Mutating a minibinder against a DUF669 domain-containing protein

The target is a DUF669 domain-containing protein.

Target sequence: MAISFNYEDLEYITPGVYEAVIQNTSEEFTQGNGTRYMAVSMVIRNDIQQKCQDKKIEYRIWTTSKPETKTIEGYVEYSLALMSKACRLPETINVNSVNELSKLWIGKPVRITVGQREYNGKTYIEISKVEESGIIQVNHKYKSANNNNNTFIPNNNNDNIPF

Starting binder: SEEATIAALARAAQKEIIEMARAPEPQEATLRVTLGGREYEIELKSKRGIIFQTIRNLATGEVRRFFYVKLGDRIRLYDNDEAWERAEAYYRQ

Folding the sequences together gives this model.
């Protein structure tokens, strides 16, 4: 039996501004406190000269129970609006749910700012800003988790099913 | 709207889904929830790291289905029919 590792997968995206494309969206919640969020999976585009091509990073749009915060299905409305604007969607969007809205983001190019934050003496890498892409033409070659197929089409909604 | 009601009902069962995700053996649970003057039945079934959720409007008989998969320290929701069919096939093995 040969055991293979990819140590590059252990290294995260360095701080910087990147052109990314949204690969998938999923509603999730944490097992600890049950806080629900929309997981927006992004990949650093490989059709543009930049560092960290094909690295994956997740942006989370959180729900809140704060009564003073505007929400749609519990999701912070401001966060939904920022993502939709970054994806260049119109202000009025005819969908039946936040989940359906999030599927409209798949395949859209965005510009992300990756920064770092200090917490308990540790440095964390996170997306600090998502905005409209400067390079709208998408020629990114998507890779499947199953068999490394290259395609110009984002993974469908079922790609993260472990069976 | 009905979609907002369904989302609220799914959240009402979230605590049970978390507990089911922690358990190694198959579990079933049924919850009755009244929301907006309407009665709903939420059925949960878990096996092999998958939790199926069926929400029935008891007045109309309409059914909405979701399933959840434990992915490490997070639980992911799936709400489409193709994914459901794959999950059911896996569940029955």
């Amino acid at each position: 039996m040969a055991i293979s590792f990819n140590y590059e997968d252990l290294e995260y995206i360095t701080p910087g501004v990147y052109e990314a494309v949204i690969q998938n969206t999923s509603e999730e919640f944490t097992q600890g406190n049950g806080t629900r969020y929309m997981a927006v999976s992004m990949v650093i585009r490989n059709d543009i000269q930049q560092k960290c091509q094909d690295k994956k990073i997740e942006y989370r749009i959180w729900t809140t129970s704060k009564p003073e915060t505007k929400t749609i299905e519990g999701y912070v409305e401001y966060s939904l609006a920022l993502m939709s604007k970054a994806c260049r969607l119109p202000e009025t969007i005819n969908v039946n749910s936040v989940n359906e809205l999030s599927k409209l983001w798949i395949g859209k190019p965005v510009r992300i700012t990756v920064g770092q934050r200090e917490y308990n003496g540790k440095t964390y890498i996170e997306i600090s800003k998502v905005e409209e892409s400067g390079i709208i033409q998408v020629n990114h070659k998507y890779k499947s988790a199953n068999n490394n197929n290259n395609t110009f089409i984002p993974n469908n909604n079922n790609d993260n099913i472990p069976f | 709207s009905e979609e907002a009601t369904i989302a609220a009902l799914a959240r009402a069962a979230q605590k049970e889904i978390i507990e089911m995700a922690r358990a190694p053996e198959p579990q079933e649970a049924t919850l009755r929830v009244t929301l907006g003057g309407r009665e709903y039945e939420i059925e949960l079934k878990s096996k092999r790291g998958i939790i199926f959720q069926t929400i029935r409007n008891l007045a109309t008989g309409e059914v909405r289905r979701f399933f959840y998969v434990k992915l490490g320290d997070r639980i992911r929701l799936y709400d489409n029919d193709e994914a459901w069919e794959r999950a059911e096939a896996y569940y029955r093995q």

All structures and binding outcomes described here are computer predictions, and none has been measured.

The first design applies R11L/I17E/I75V to the starting binder, our initial baseline. In binder helix 1, R11 lies against target R36 and hydrogen bonds to the backbone of target E73, while I17 touches target F29. I75, in binder strand 5, pairs its backbone with F29 and contacts both F29 and Q31 of the target. The modelled interaction gets much weaker, and the mutations are dropped. There is no reliable pose to inspect. Putting a charge and a shorter side chain around the F29 ring could spoil a hydrophobic patch, but no single mutation can be blamed.

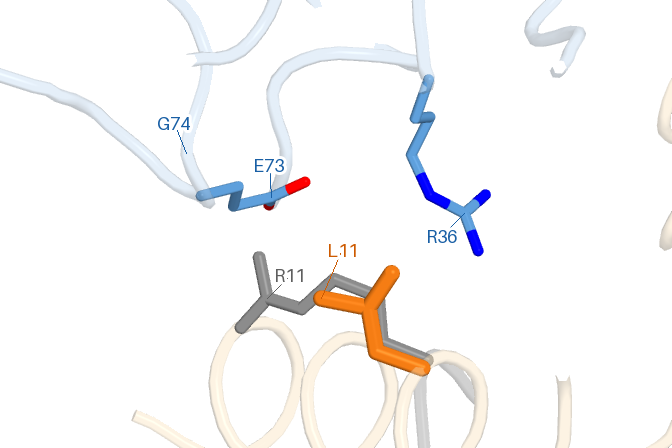
R11L laid onto the earlier design's pose near target R36, E73 and G74, with the old side chain gray, the new one orange and target residues blue. Dashes in these pictures mark polar contacts in a single prediction; a bond that most other predictions lack is treated as absent in the text.

Next comes R11L/R76K. Binder R11 has the contacts just described, and R76, in strand 5, lies across target S26 and E28, forming a salt bridge with the latter. The result is a far weaker modelled interaction, again without a dependable pose. Since lysine keeps the positive charge, suspicion falls on R11L, which both designs share, although lysine's shorter reach may also matter.

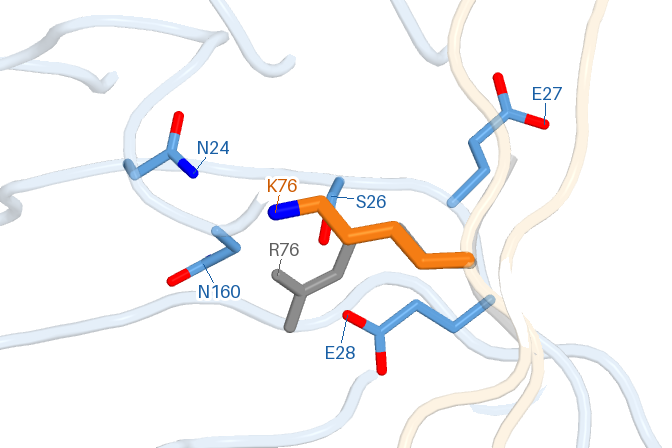
R76K with target N24, S26, E27, E28 and N160.

A10L enlarges a helix 1 residue that has no consistent contact with the target. The modelled interaction weakens, so alanine stays. Leucine finds no partner either, while binder R11 loses its hydrogen bond to target E73 and binder R74 no longer rests against target E28. The extra bulk may shift how the binder sits.

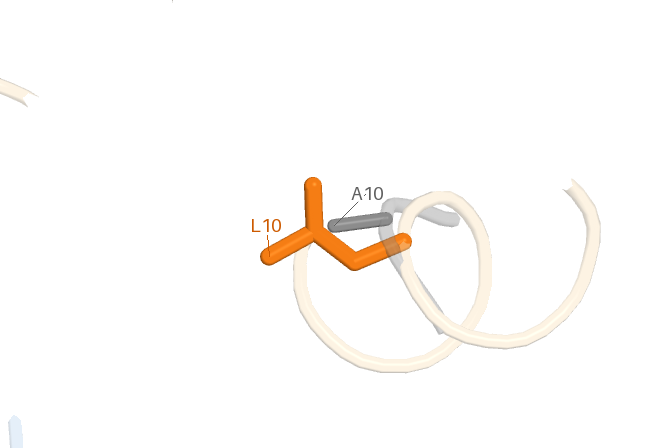
A10L, with no target residue close enough to draw.

R76V/Y90L replaces the arginine that bridges to target E28, along with a helix 2 tyrosine that leans on target F163. This pair gives a weaker modelled interaction than the baseline. V76 still touches E28 but loses the salt bridge and the contact with target S26, while L90 stays against F163. Elsewhere, binder L71 picks up target P162, and binder R86 loses its hydrogen bond to the F163 backbone. The missing salt bridge is a plausible cause, though Y90L may contribute.

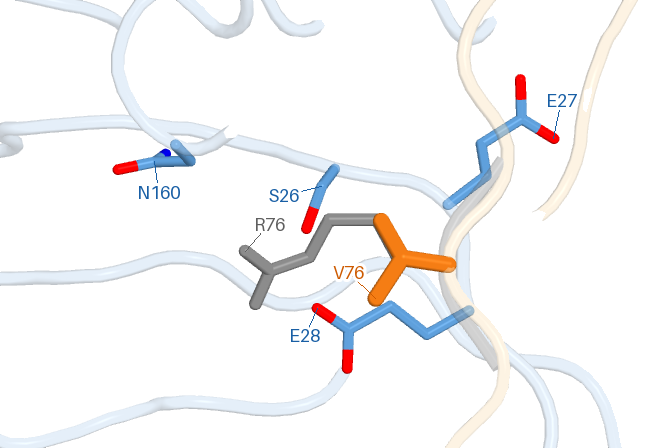
R76V beside target S26, E27, E28 and N160.

R74E reverses a charge in strand 5. Binder R74 forms salt bridges with target E28 and E58, and also sits near the positive charge of target R60. With glutamate there, the modelled interaction becomes much weaker, and the binder cannot be placed with confidence. The likely reason is that attraction to E28 and E58 turns into repulsion, outweighing anything gained near R60. R74 stays.

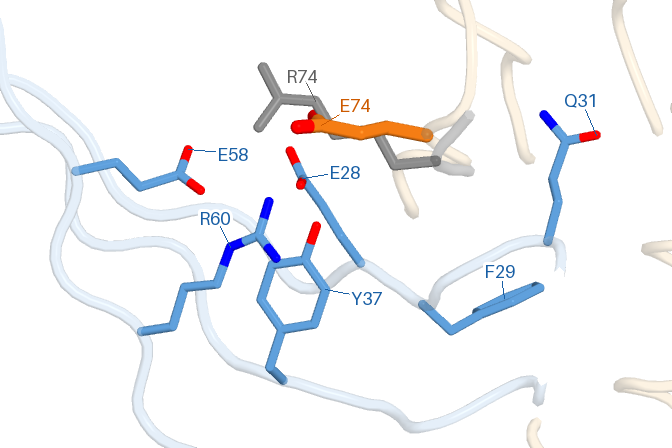
R74E laid onto the earlier design's pose, among target E28, F29, Q31, Y37, E58 and R60.

R76I changes only the strand 5 arginine that contacts target S26 and E28. The modelled interaction is weaker, and the baseline stands. Like valine, isoleucine touches E28 but cannot pair with its charge, and it misses S26. Binder R22 and K70 gain contacts around target Q31, while binder R11 loses its hydrogen bond to target E73 and R74 its close fit against E28. This single mutation shows that position 76 matters in itself, probably because a long, positive side chain suits this acidic surface.

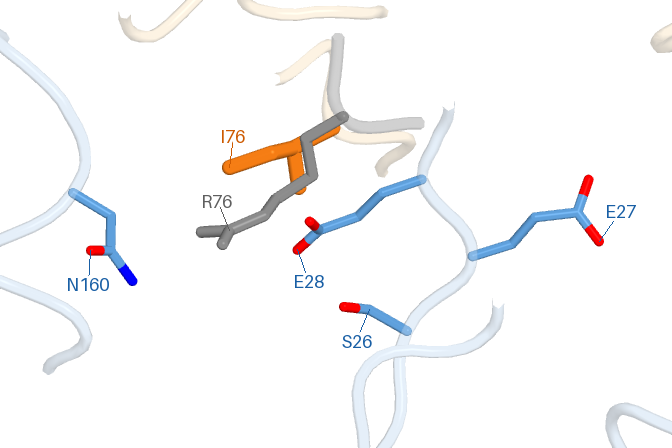
R76I with target S26, E27, E28 and N160.

E3D/Q14A shortens two side chains in helix 1. E3 touches target N96, while Q14 lies against target F29 and hydrogen bonds to target R36 and the G34 backbone. Together the mutations weaken the modelled interaction and are not kept. D3 only grazes N96, and A14 has no lasting target contact. Q14A is the likelier cause, since glutamine supplies both packing and hydrogen bonds, but the two effects are not separated.

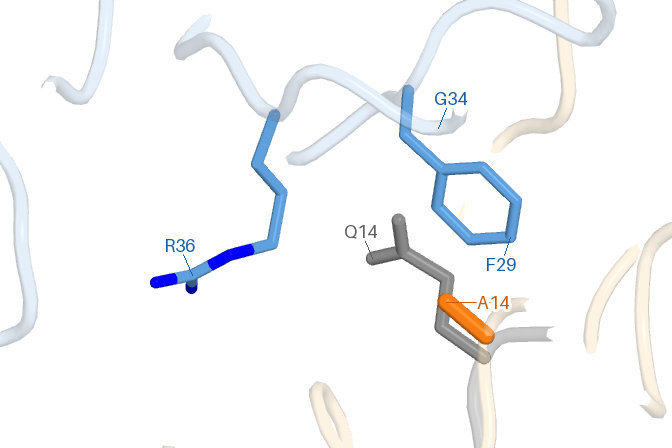
Q14A near target F29, G34 and R36.

E3V/R74H/E82M spans three parts of the binder. E3 contacts target N96, R74 bridges to target E28 and E58, and E82 in helix 2 hydrogen bonds to target N158. The modelled interaction comes out weaker, leaving the starting binder as the baseline. V3 touches target N96 and S97, M82 has no regular partner, and binder V69 loses target P162. H74 contacts and hydrogen bonds to E28, but the salt bridges are gone. Histidine is shorter than arginine and mostly neutral, so the result fits a need for positive charge at 74 without isolating it.

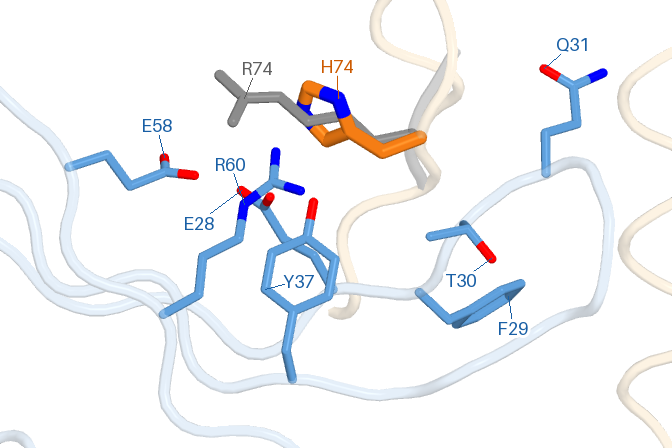
R74H among target E28, F29, T30, Q31, Y37, E58 and R60.

In L77R/Y91V, the leucine belongs to strand 5, where it pairs its backbone with target E27 and rests against that residue. Y91, in helix 2, has no consistent target contact. The modelled interaction gets stronger, and this design becomes the baseline. R77 keeps the backbone pairing and adds a salt bridge to E27. Binder K70 gains a hydrogen bond to target Q31, while binder R11 and R22 lose theirs to the target backbone and V69 leaves target P162. Giving E27 a complementary charge is the most plausible explanation, though Y91V could share the credit.

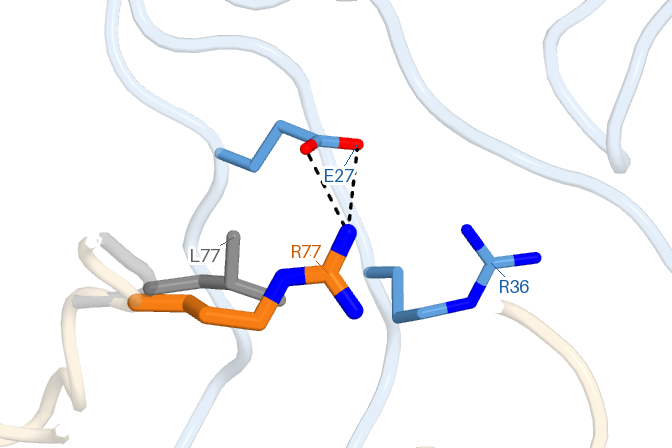
L77R with target E27 and R36.

E28R reverses the charge of the binder's own E28, a strand 1 residue with no regular target contact. The modelled interaction is essentially unchanged, and the mutation is not carried forward. R28 finds no partner either, which suggests that extra positive charge helps only where it can reach an acidic target residue.

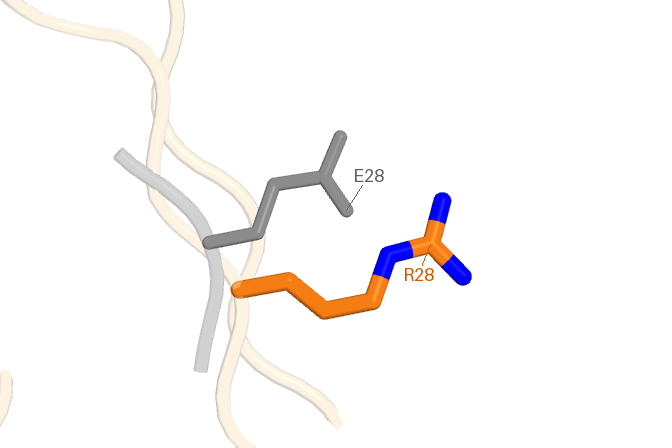
Binder mutation E28R, with no target residue near enough to show.

I50V trims a strand 3 residue that sits against target F163. It makes little difference to the modelled interaction, so I50 stays. Valine still reaches F163, and binder E82 and R86 gain hydrogen bonds to target N158, with R86 also touching target I161. Those additions bring no evident benefit, and either branched hydrophobic side chain seems adequate here.

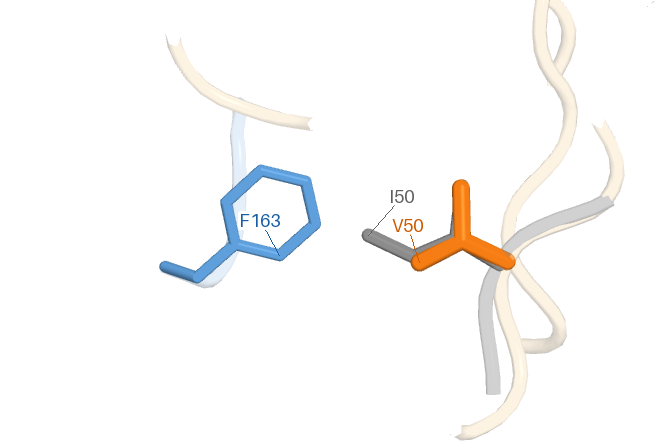
I50V next to target F163.

Q14D/F67L/R76D is next. In the current baseline, Q14 touches target F29 and hydrogen bonds to the target G34 backbone, F67 in strand 4 just brushes target F163, and R76 contacts target S26 and bridges to target E28. The modelled interaction weakens sharply, and the design is discarded. No trustworthy pose remains, but an aspartate at 76 would be expected to repel E28. Shortening and charging position 14 may add to the damage, and the share due to F67L is unknown.

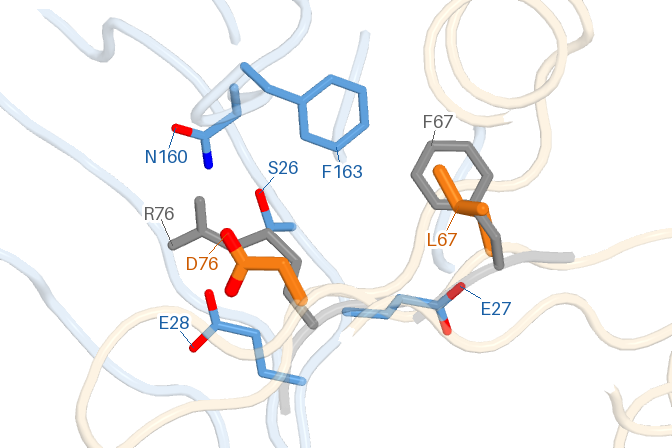
R76D and F67L with target S26, E27, E28, N160 and F163.

L35V/A83L/V91A alters positions with little direct involvement. L35 in strand 1 and V91 in helix 2 make no consistent target contact, and A83, also in helix 2, only skims target I161. The modelled interaction stays about level, and the baseline is retained. L83 makes glancing contact with target N158 and F163, while V35 and A91 remain uninvolved. Binder R22, R86 and Y90 gain contacts, but binder D79 loses both its hydrogen bond to target N99 and its unfavorable closeness to target E27. These shifts may roughly cancel.

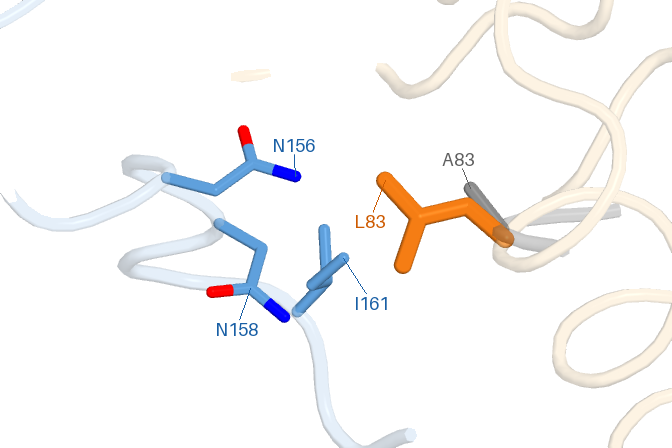
A83L near target N156, N158 and I161.

R11Y/G36A/R38I returns to helix 1, where R11 lies against target R36, placing like charges close together. Binder G36, in a loop, and R38, in strand 2, have no regular target contacts. A stronger modelled interaction results, and all three mutations join the baseline. Y11 rests against both F29 and R36 of the target, while A36 and I38 stay out of the interface. Tyrosine probably relieves the repulsion and offers a flat surface to the phenyl and guanidinium groups. Leucine also removes the charge, yet both R11L designs fare badly, so the ring may be what counts. This is an inference, as position 11 is never changed alone.

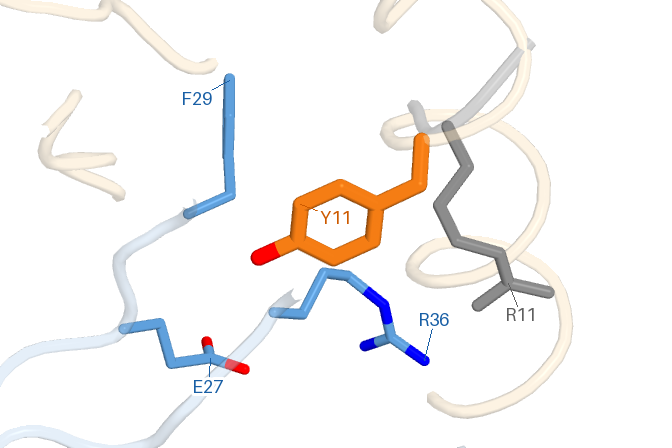
R11Y with target E27, F29 and R36.

A7R puts a long, charged side chain one helical turn from Y11, where alanine has no consistent target contact. The modelled interaction strengthens, and the mutation is kept. R7 forms salt bridges with target E27 and E73 and lies against target S97. Binder R77 also settles against E27, and binder A83 against target I161. The gain belongs to this one mutation, most likely because arginine reaches acidic groups that alanine cannot.

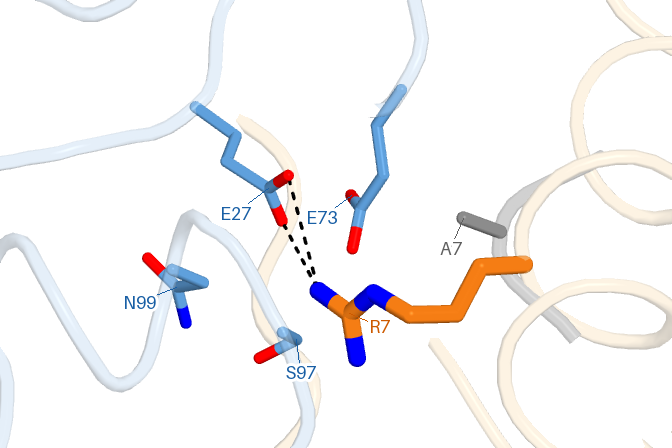
A7R with target E27, E73, S97 and N99.

That design is the best overall. It carries A7R/R11Y/G36A/R38I/L77R/Y91V, has a confidently predicted interface, and shows a far stronger modelled interaction than the starting binder.

Final binder: SEEATIRALAYAAQKEIIEMARAPEPQEATLRVTLAGIEYEIELKSKRGIIFQTIRNLATGEVRRFFYVKLGDRIRRYDNDEAWERAEAYVRQ

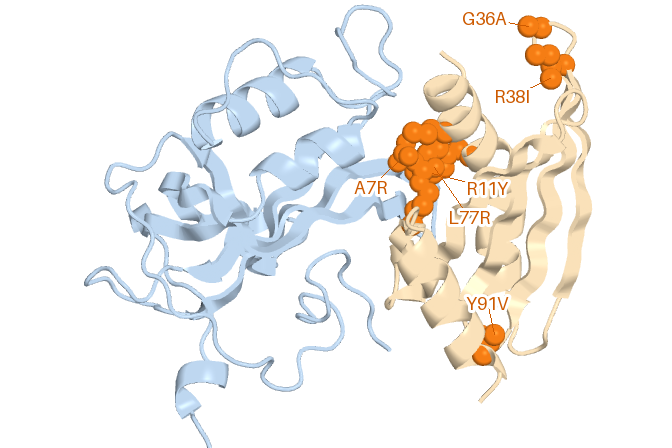
The whole final complex, with the target pale blue, the binder pale orange and the side chains that differ from the start as orange spheres.

For this target, the predictions favor a binder strand that pairs with the backbone of target E27, F29 and Q31, here through binder positions 77, 75 and 73, and long positive side chains facing the nearby acids. Binder R74 serves target E28 and E58, R76 serves E28, R77 serves E27, and R7 reaches E27 and E73 from the helix. Single mutations support arginine at 7, 74 and 76, whereas the evidence at 77 comes from a double mutation.

Around target F29, the favored arrangement has an aromatic residue at binder position 11, a glutamine at 14 that hydrogen bonds to the target G34 backbone, and hydrophobic cover from binder I18, Y68 and I75. Target I161 and F163 meet another largely nonpolar surface that includes binder I50, F67, Y78, A83, A87 and Y90, with valine tolerated at 50.

The predictions argue most strongly against acidic residues facing target E28, and also against shorter neutral side chains at binder 74 or 76 and leucine at 10. Leucine at 11 and shorter residues at 14 are suspect, though seen only in combinations. Added positive charge is favored where it has an acidic partner within reach.